# Fitting a minibinder to a DUF3788 protein

A tryptophan on a strand is the landmark of this site on a bacterial DUF3788 domain-containing protein. Around it lie nonpolar side chains, loops and several lysines.

Target sequence: MIDIQNKNSSPSLDEIVEYIRNPVFLEFCEDVKIKFNAKEQLDFSSCSWEYGWNVKFKKSGKNLCTIYPREEYFTVLIVVGKKQKEAVEDILSDCSDRIKDVYHQTKEGNGQKWLMIDLEDKDKTYEDVLRLINIRKN

Starting binder: MTAEEISELLQRSAQRIRDEGGSEEEQQAMFAAFARLFRENGIDDESDEALDAFFVAVKILQQ

Predicted structure:
Amino acid sequence: MIDIQNKNSSPSLDEIVEYIRNPVFLEFCEDVKIKFNAKEQLDFSSCSWEYGWNVKFKKSGKNLCTIYPREEYFTVLIVVGKKQKEAVEDILSDCSDRIKDVYHQTKEGNGQKWLMIDLEDKDKTYEDVLRLINIRKN
Amino acid sequence: MTAEEISELLQRSAQRIRDEGGSEEEQQAMFAAFARLFRENGIDDESDEALDAFFVAVKILQQ
């Protein structure tokens, strides 16, 4: 069992899969890689709020999302920048209540929002997160 | 300055504003000032490095 808070021990993606213990995580990683032609990157955060190893998915030098491992679920961070705000707001009415709540409750900083969405199941919120990542990509 | 150094300053500024009960306007002015600081140091304020720093500042202000 890995210790995701040990900066001196870089995990593999497979070790993170074992840490989370939810097969939806691997499915999500595969969806992001395939749908957006993204590359995974392991990163260590020394930030007290999200201390530990996380998984970033990048395309052409741009971070599409960051995944924080949890026990039996995972949190997906998606940045809605100045350029993506209108596109995200255009689809919000069709998103799950979870996504709407997160969007409206998230504090804006420097014209940007850091949406933190917990995923446990492959449900509507899961699919809406993929839609948000697609908007972030563009 | 490096992105890490600017990030540490931003964290301290956010903490001070939080501790002093700073207004929403004061908070957004801080964000604008640090966006300028990143740019003055050759760092795109929408780069991953700057975004990570602003994320931490937002979390500090919401605590």

The binder's third helix lies against target Trp114, while its second meets the target loop from Lys107 to Asn110. All structures and changes in binding here are computed, not measured. Each mutant is compared with the baseline, the best design so far, and every edit is to the binder.

## Phe55Val + Lys59His

Problem: What happens when two side chains on helix 3 are shortened?

Solution: Phe55Val + Lys59His is predicted to bind worse. Phe55 lies against target Glu50, Leu77, Trp114 and Met116, and Lys59 against target Trp49. Valine may be too short to cover that patch, but the mutant cannot be placed reliably, and either edit could be responsible.

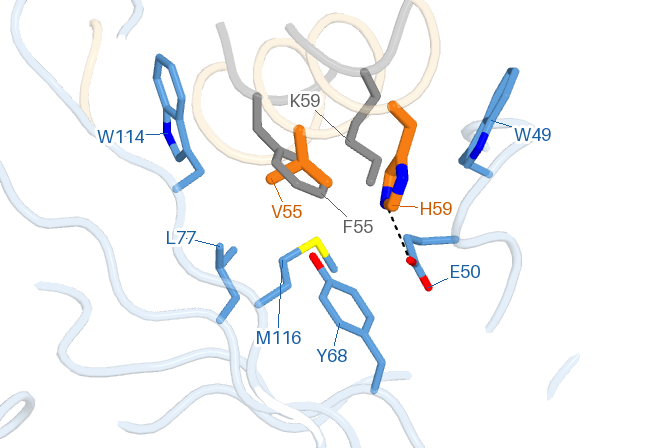
Phe55Val + Lys59His near target Trp49, Leu77 and Trp114, with old side chains gray, new ones orange and target residues blue. Only one of the repeated predictions is pictured each time, with dashes for its possible hydrogen bonds; the description keeps to bonds found in a majority of the models.

## Leu51Phe

Problem: How does an aromatic ring compare with leucine early in helix 3?

Solution: Leu51Phe ranks lower. The ring keeps leucine's contacts with target Val79 and Gln112, and the backbone hydrogen bond to target Trp114 remains. It also reaches target Arg136, but binder Gln28 loses its hydrogen bond to the target Glu108 backbone. The bulk may disturb the fit elsewhere.

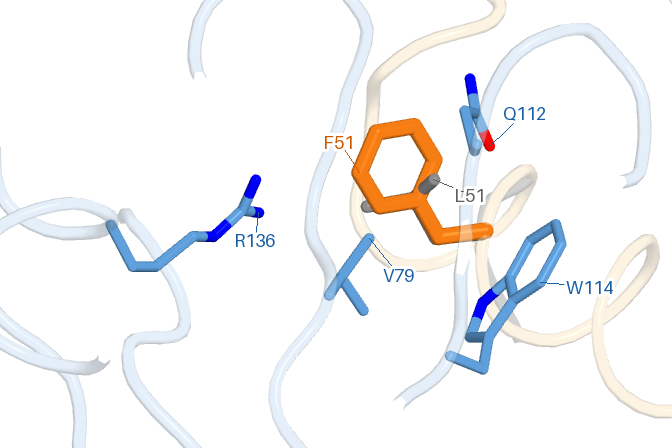
Leu51Phe among target Val79, Gln112, Trp114 and Arg136.

## Gln27Arg + Ala35Leu + Asp48Asn

Problem: What if the binder becomes less negative and helix 2 bulkier?

Solution: Gln27Arg + Ala35Leu + Asp48Asn reduces predicted binding. In the baseline, Gln27 hydrogen-bonds to target Lys107, Ala35 grazes target Asn110, and Asp48 forms a salt bridge with target Lys58. Arginine could repel Lys107, and neutral asparagine cannot keep the bridge, although the mutant's position is uncertain.

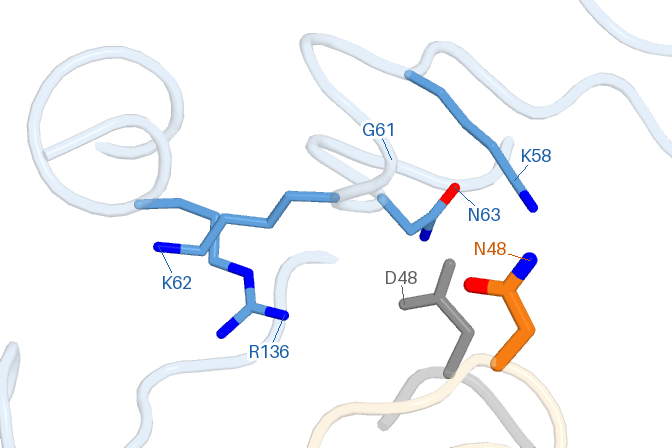
Asp48Asn, laid onto the earlier design's pose, near target Lys58 and Asn63.

## Leu51Lys

Problem: How does position 51 respond to a positive charge?

Solution: Leu51Lys is predicted to be deleterious. Lysine still touches target Gln112 but loses the contacts with target Val79 and Trp114, and sits near target Arg136, which probably repels it. Binder Asp48 also loses its hydrogen bond to the target Asn63 backbone.

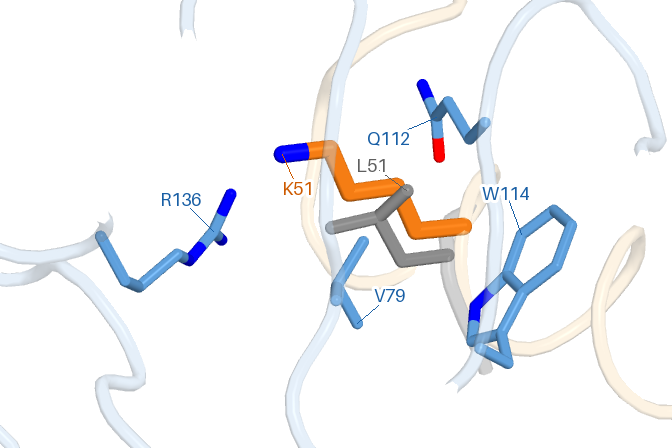
Leu51Lys beside target Val79, Gln112 and Arg136.

## Gln27Glu + Leu51Ser + Phe54Ala

Problem: What comes of adding an acid to helix 2 while trimming helix 3?

Solution: Gln27Glu + Leu51Ser + Phe54Ala is predicted to bind better and becomes the baseline. Glu27 turns a hydrogen bond with target Lys107 into a salt bridge, while binder Glu24 loses its own bridge to that lysine. Ser51 gives up leucine's packing but hydrogen-bonds to target Trp114. Ala54 still touches that tryptophan, though no longer target Asn110. Small side chains may let the helix settle against the ring, but no edit can be credited separately.

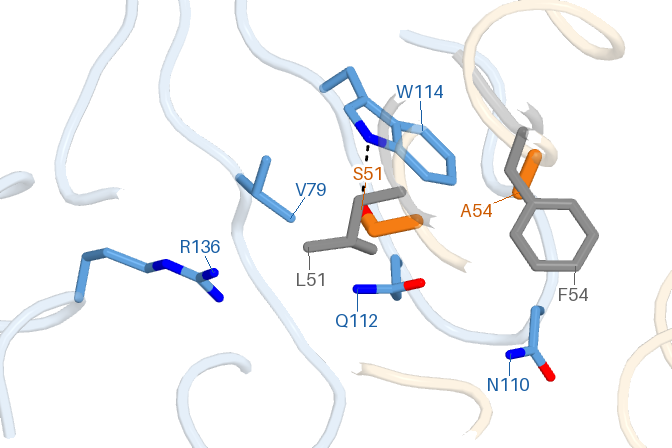
Leu51Ser + Phe54Ala near target Val79, Asn110 and Trp114.

## Ser51Val + Ala54Leu

Problem: What if those two small residues become larger and more hydrophobic?

Solution: Ser51Val + Ala54Leu ranks far lower. Val51 rests on target Val79 and Trp114, with a backbone hydrogen bond to the latter, and Leu54 adds contact with target Asn110. The added packing does not explain the drop; crowding or the missing serine hydroxyl might.

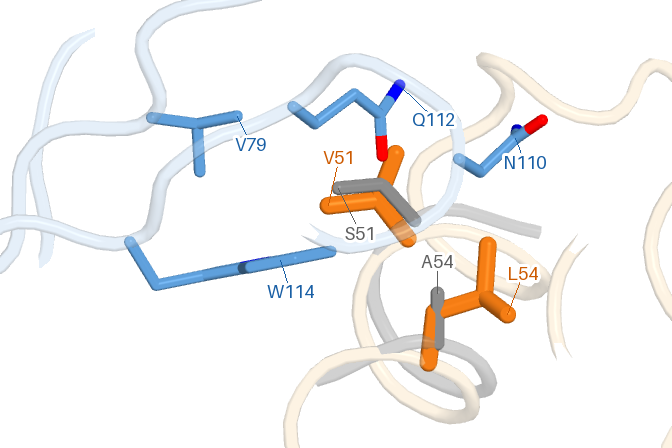
Ser51Val + Ala54Leu beside target Val79, Asn110 and Trp114.

## Glu27Gln + Phe31Glu + Lys59Val

Problem: What follows from moving an acid along helix 2 and shortening residue 59?

Solution: Glu27Gln + Phe31Glu + Lys59Val is much less likely to bind, by the model, and has no dependable docked position. The edits remove the charge paired with target Lys107, the ring lying on target Gly109 and Asn110, and the long chain against target Trp49. Any of these losses could matter.

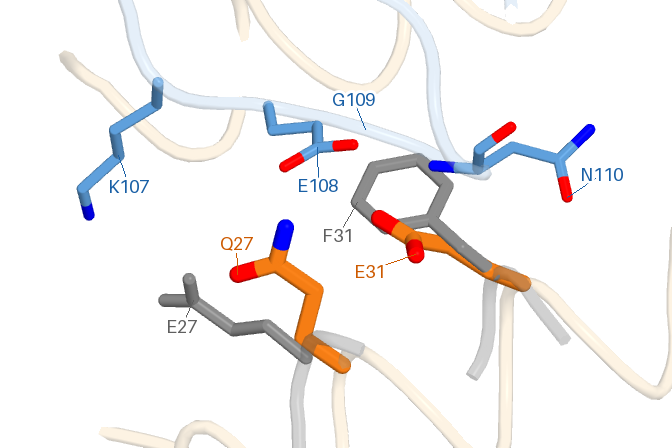
Glu27Gln + Phe31Glu by the target loop from Lys107 to Asn110.

## Lys59Arg

Problem: Does it matter which basic residue occupies position 59?

Solution: Lys59Arg leaves predicted binding essentially unchanged, so lysine stays. Arginine keeps the contact with target Trp49 and adds a salt bridge to target Glu50. The cost of taking those charges out of water may offset their attraction.

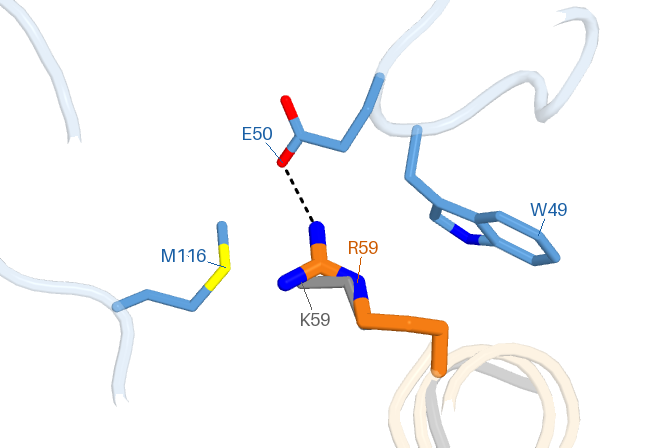
Lys59Arg with target Trp49, Glu50 and Met116.

## Phe34Tyr + Ser51His + Ala54Phe

Problem: How do rings at 51 and 54 fare alongside a new hydroxyl on helix 2?

Solution: Phe34Tyr + Ser51His + Ala54Phe is predicted to bind worse. Residue 34 makes no lasting target contact in either form. His51 adds packing against target Val79 and Gln112, Phe54 reaches target Asn110, and binder Asp45 and Glu46 gain hydrogen bonds. These gains leave the decline unexplained.

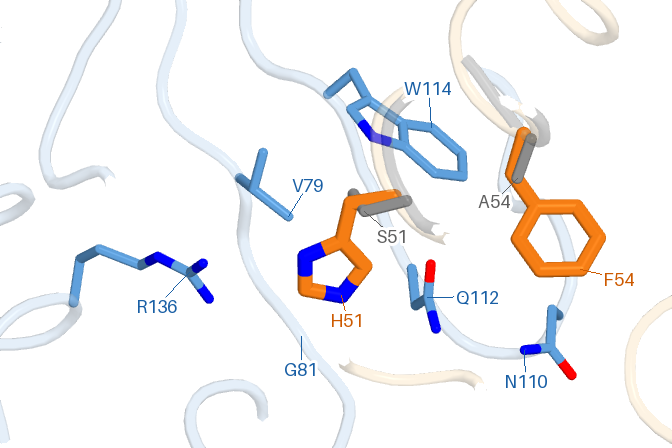
Ser51His + Ala54Phe among target Val79, Asn110, Gln112 and Trp114.

## Glu27Ala + Glu46Asp + Phe55Tyr

Problem: What if one acid goes, another shortens, and Phe55 gains a hydroxyl?

Solution: Glu27Ala + Glu46Asp + Phe55Tyr sharply reduces predicted binding. Alanine cannot pair with target Lys107, and aspartate shortens a loop residue that leans on target Lys82 and Gln112. Tyrosine may push a polar group against target Leu77, Trp114 and Met116. Without a trustworthy structure, these explanations remain tentative.

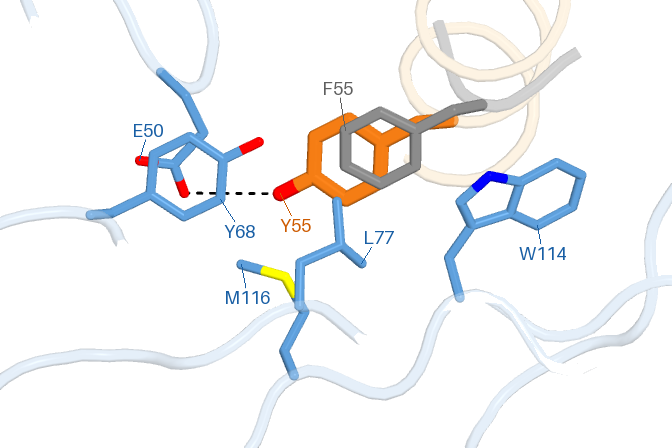
Phe55Tyr near target Leu77, Trp114 and Met116.

## Ser51Glu + Val56Ala

Problem: How does a negative charge at 51 combine with a smaller residue 56?

Solution: Ser51Glu + Val56Ala is predicted to be strongly deleterious. In the baseline, Ser51 hydrogen-bonds to target Trp114 and Val56 touches target Trp49. Glutamate may be costly to bury, and alanine offers less packing surface, but the new contacts are unresolved.

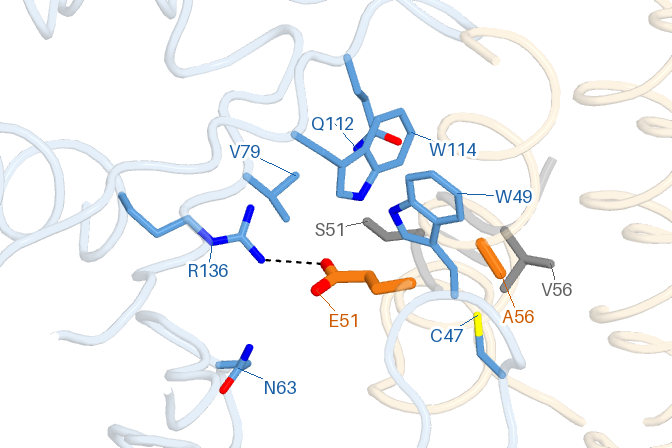
Ser51Glu + Val56Ala with target Trp49, Val79 and Trp114.

## Glu46Asp + Phe55Met

Problem: What does a flexible chain at 55 do alongside a shorter loop acid?

Solution: Glu46Asp + Phe55Met ranks far lower, with no convincing placement. Methionine is nonpolar but lacks the flat ring that meets target Leu77, Trp114 and Met116. Reduced reach toward target Lys82 and Gln112 from position 46 could equally be responsible.

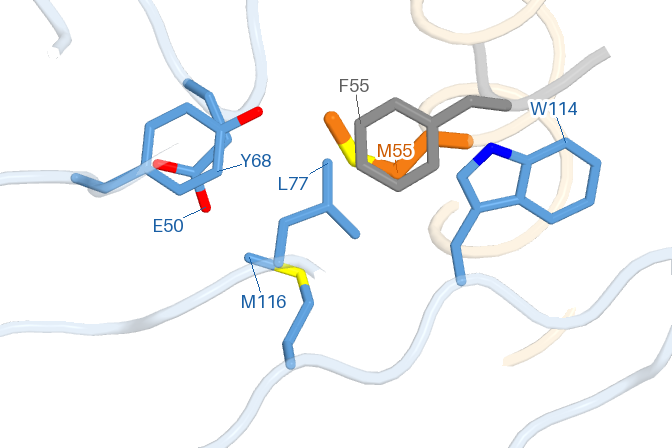
Phe55Met near target Leu77, Trp114 and Met116.

## Gln11Arg

Problem: What does a positive charge on helix 1 do?

Solution: Gln11Arg improves predicted binding and is carried forward. Neither side chain has a lasting contact with the target. Elsewhere, binder Glu46 gains a hydrogen bond to the target Lys82 backbone, while binder Gln28 and Phe55 lose touch with target Glu108 and Met116, respectively. The benefit appears indirect, and these mixed changes do not establish its cause.

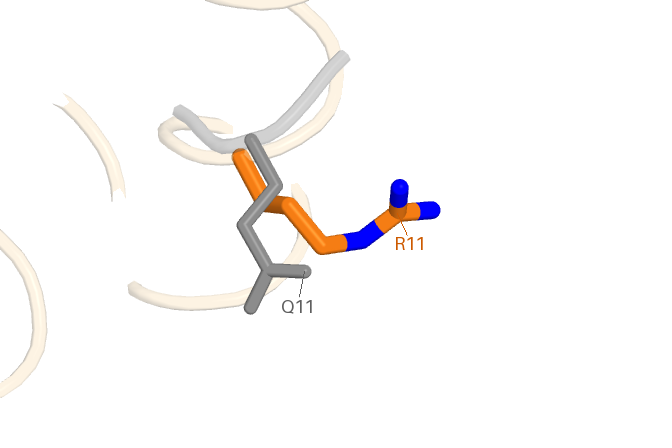
Gln11Arg, with no target residue close enough to draw.

## Phe31Ser + Glu46Asp

Problem: What if serine replaces a helix 2 ring while the loop acid shortens?

Solution: Phe31Ser + Glu46Asp is predicted to bind much worse, and its orientation is unclear. Serine probably cannot cover target Gly109 and Asn110 as phenylalanine does, and aspartate may miss the target Lys82 backbone. Glu46Asp has now accompanied several large declines, but always with other edits.

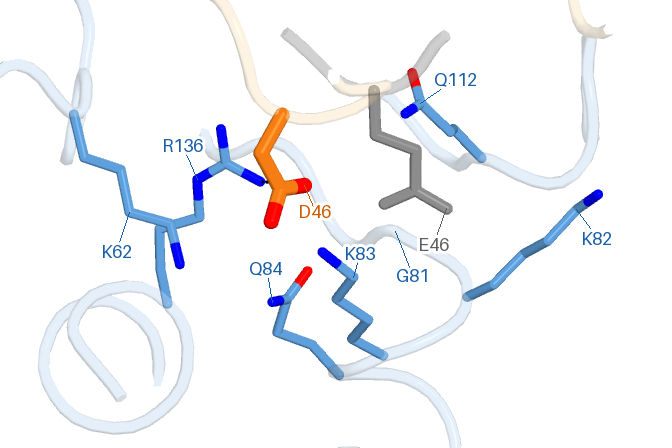
Glu46Asp beside target Lys82 and Gln112.

## Gly21Asn + Phe38Tyr

Problem: What comes of adding polar groups to a loop and to helix 2?

Solution: Gly21Asn + Phe38Tyr ranks higher, and both edits join the baseline. Neither position engages the target steadily, before or after, and binder Ile60 loses contact with target Trp49. The contacts do not explain the gain; an effect on the binder's own fold is possible.

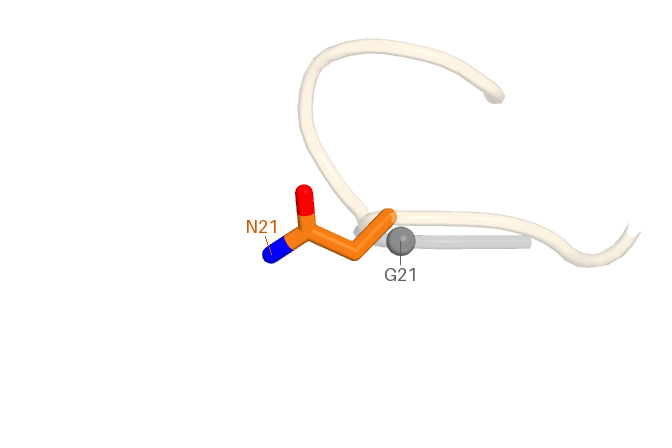
Gly21Asn, with no target residue near enough to show.

## Asp45Glu + Ser51Phe

Problem: How does a longer loop acid combine with a ring at 51?

Solution: Asp45Glu + Ser51Phe is far less likely to bind, by the model. Glu45 loses aspartate's salt bridge to target Lys82 and hydrogen bond to target Asn110. Phe51 lies against target Asn63, Leu77, Val79 and Trp114, but the binder shifts. Its Glu27 parts from target Lys107, and its Asp48 approaches the like-charged target Asp43. The new packing seems to come at the expense of the wider fit.

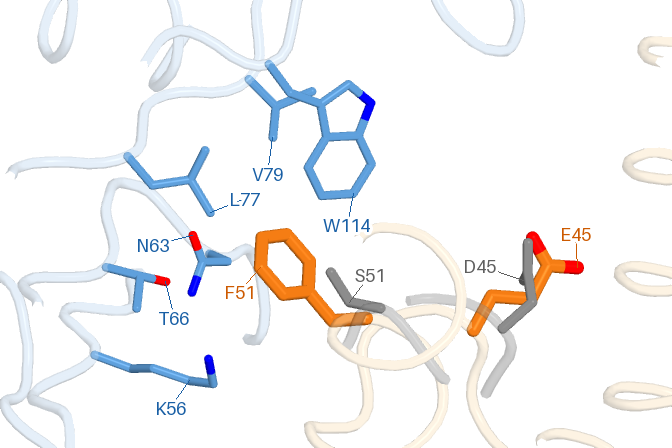
Asp45Glu + Ser51Phe, with the old binder laid onto the new pose, near target Asn63, Leu77, Val79 and Trp114.

## Asp45His

Problem: What happens when position 45 alone changes to histidine?

Solution: Asp45His greatly reduces predicted binding. Histidine loses the bridge to target Lys82 and only brushes target Asn110. Neighboring binder Glu46 also loses its hydrogen bond and packing at target Lys82, and its packing at target Gln112. This suggests that aspartate holds the loop in place.

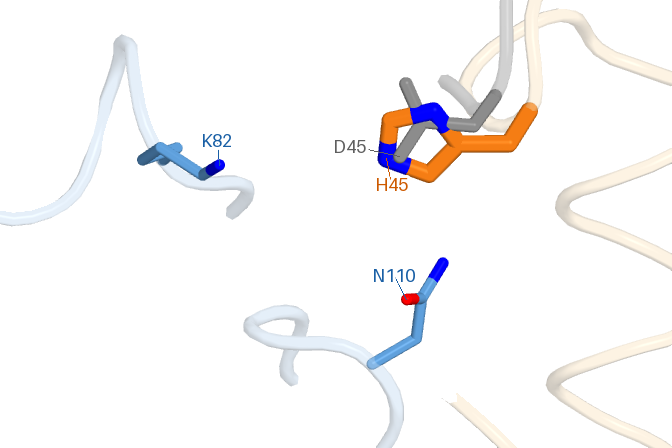
Asp45His with target Lys82 and Asn110.

## Val58Glu + Gln62Lys

Problem: How does the end of helix 3 respond to a pair of opposite charges?

Solution: Val58Glu + Gln62Lys is predicted to bind far worse. Val58 nestles against target Lys107 and Trp114, and Gln62 also touches that lysine. Glutamate could spoil the nonpolar contact, and the new lysine could repel the target's, though the mutant's arrangement is too uncertain to tell.

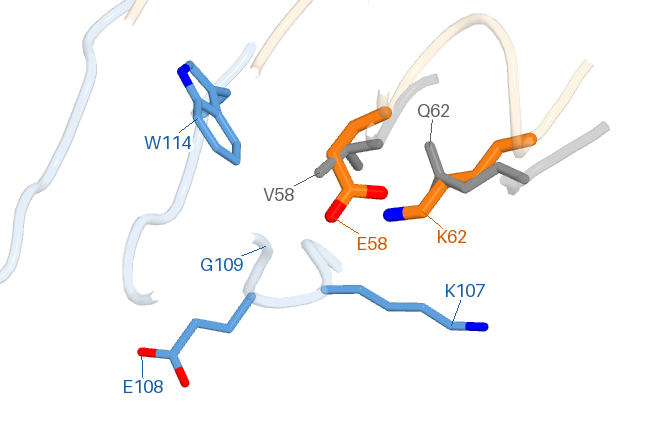
Val58Glu + Gln62Lys near target Lys107 and Trp114.

## What this target wants from a binder

The best design carries Gln11Arg + Gly21Asn + Gln27Glu + Phe38Tyr + Leu51Ser + Phe54Ala. It ranks far higher than the start, and its interface is predicted with confidence.

Final binder: MTAEEISELLRRSAQRIRDENGSEEEEQAMFAAFARLYRENGIDDESDEASDAAFVAVKILQQ

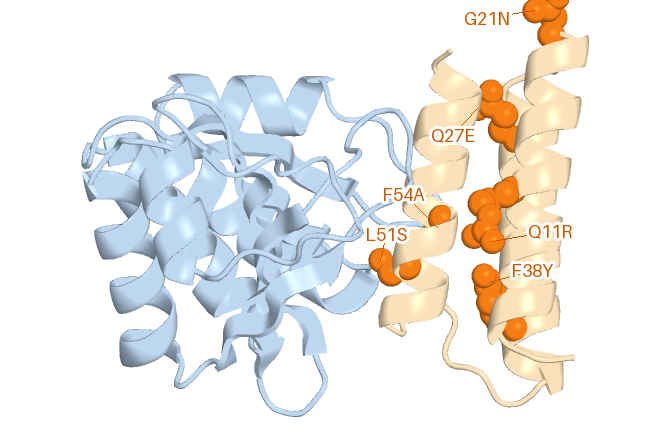
The final complex, with the target pale blue, the binder pale orange and side chains that differ from the start as orange spheres.

The predictions favor a helix fitted closely to target Trp114, with small Ser51 and Ala54 followed by nonpolar Phe55 and Val58. On the flanks, binder Phe31 covers target Gly109 and Asn110, while binder Val56 and a long basic residue at 59, lysine or arginine, meet target Trp49.

They also favor acids facing the target's lysines: binder Glu27 for Lys107, Asp45 and Glu46 for Lys82, and Asp48 for Lys58. Asp45 has the most direct support. Positions away from the interface, such as binder residue 11, can improve predicted binding too.

The predictions disfavor rings or charges at binder position 51 and replacement of Asp45. On the weaker evidence of combined edits, they also discourage enlarging Ala54, shortening Glu46, replacing Phe31 or Phe55, and putting charges at 58 and 62.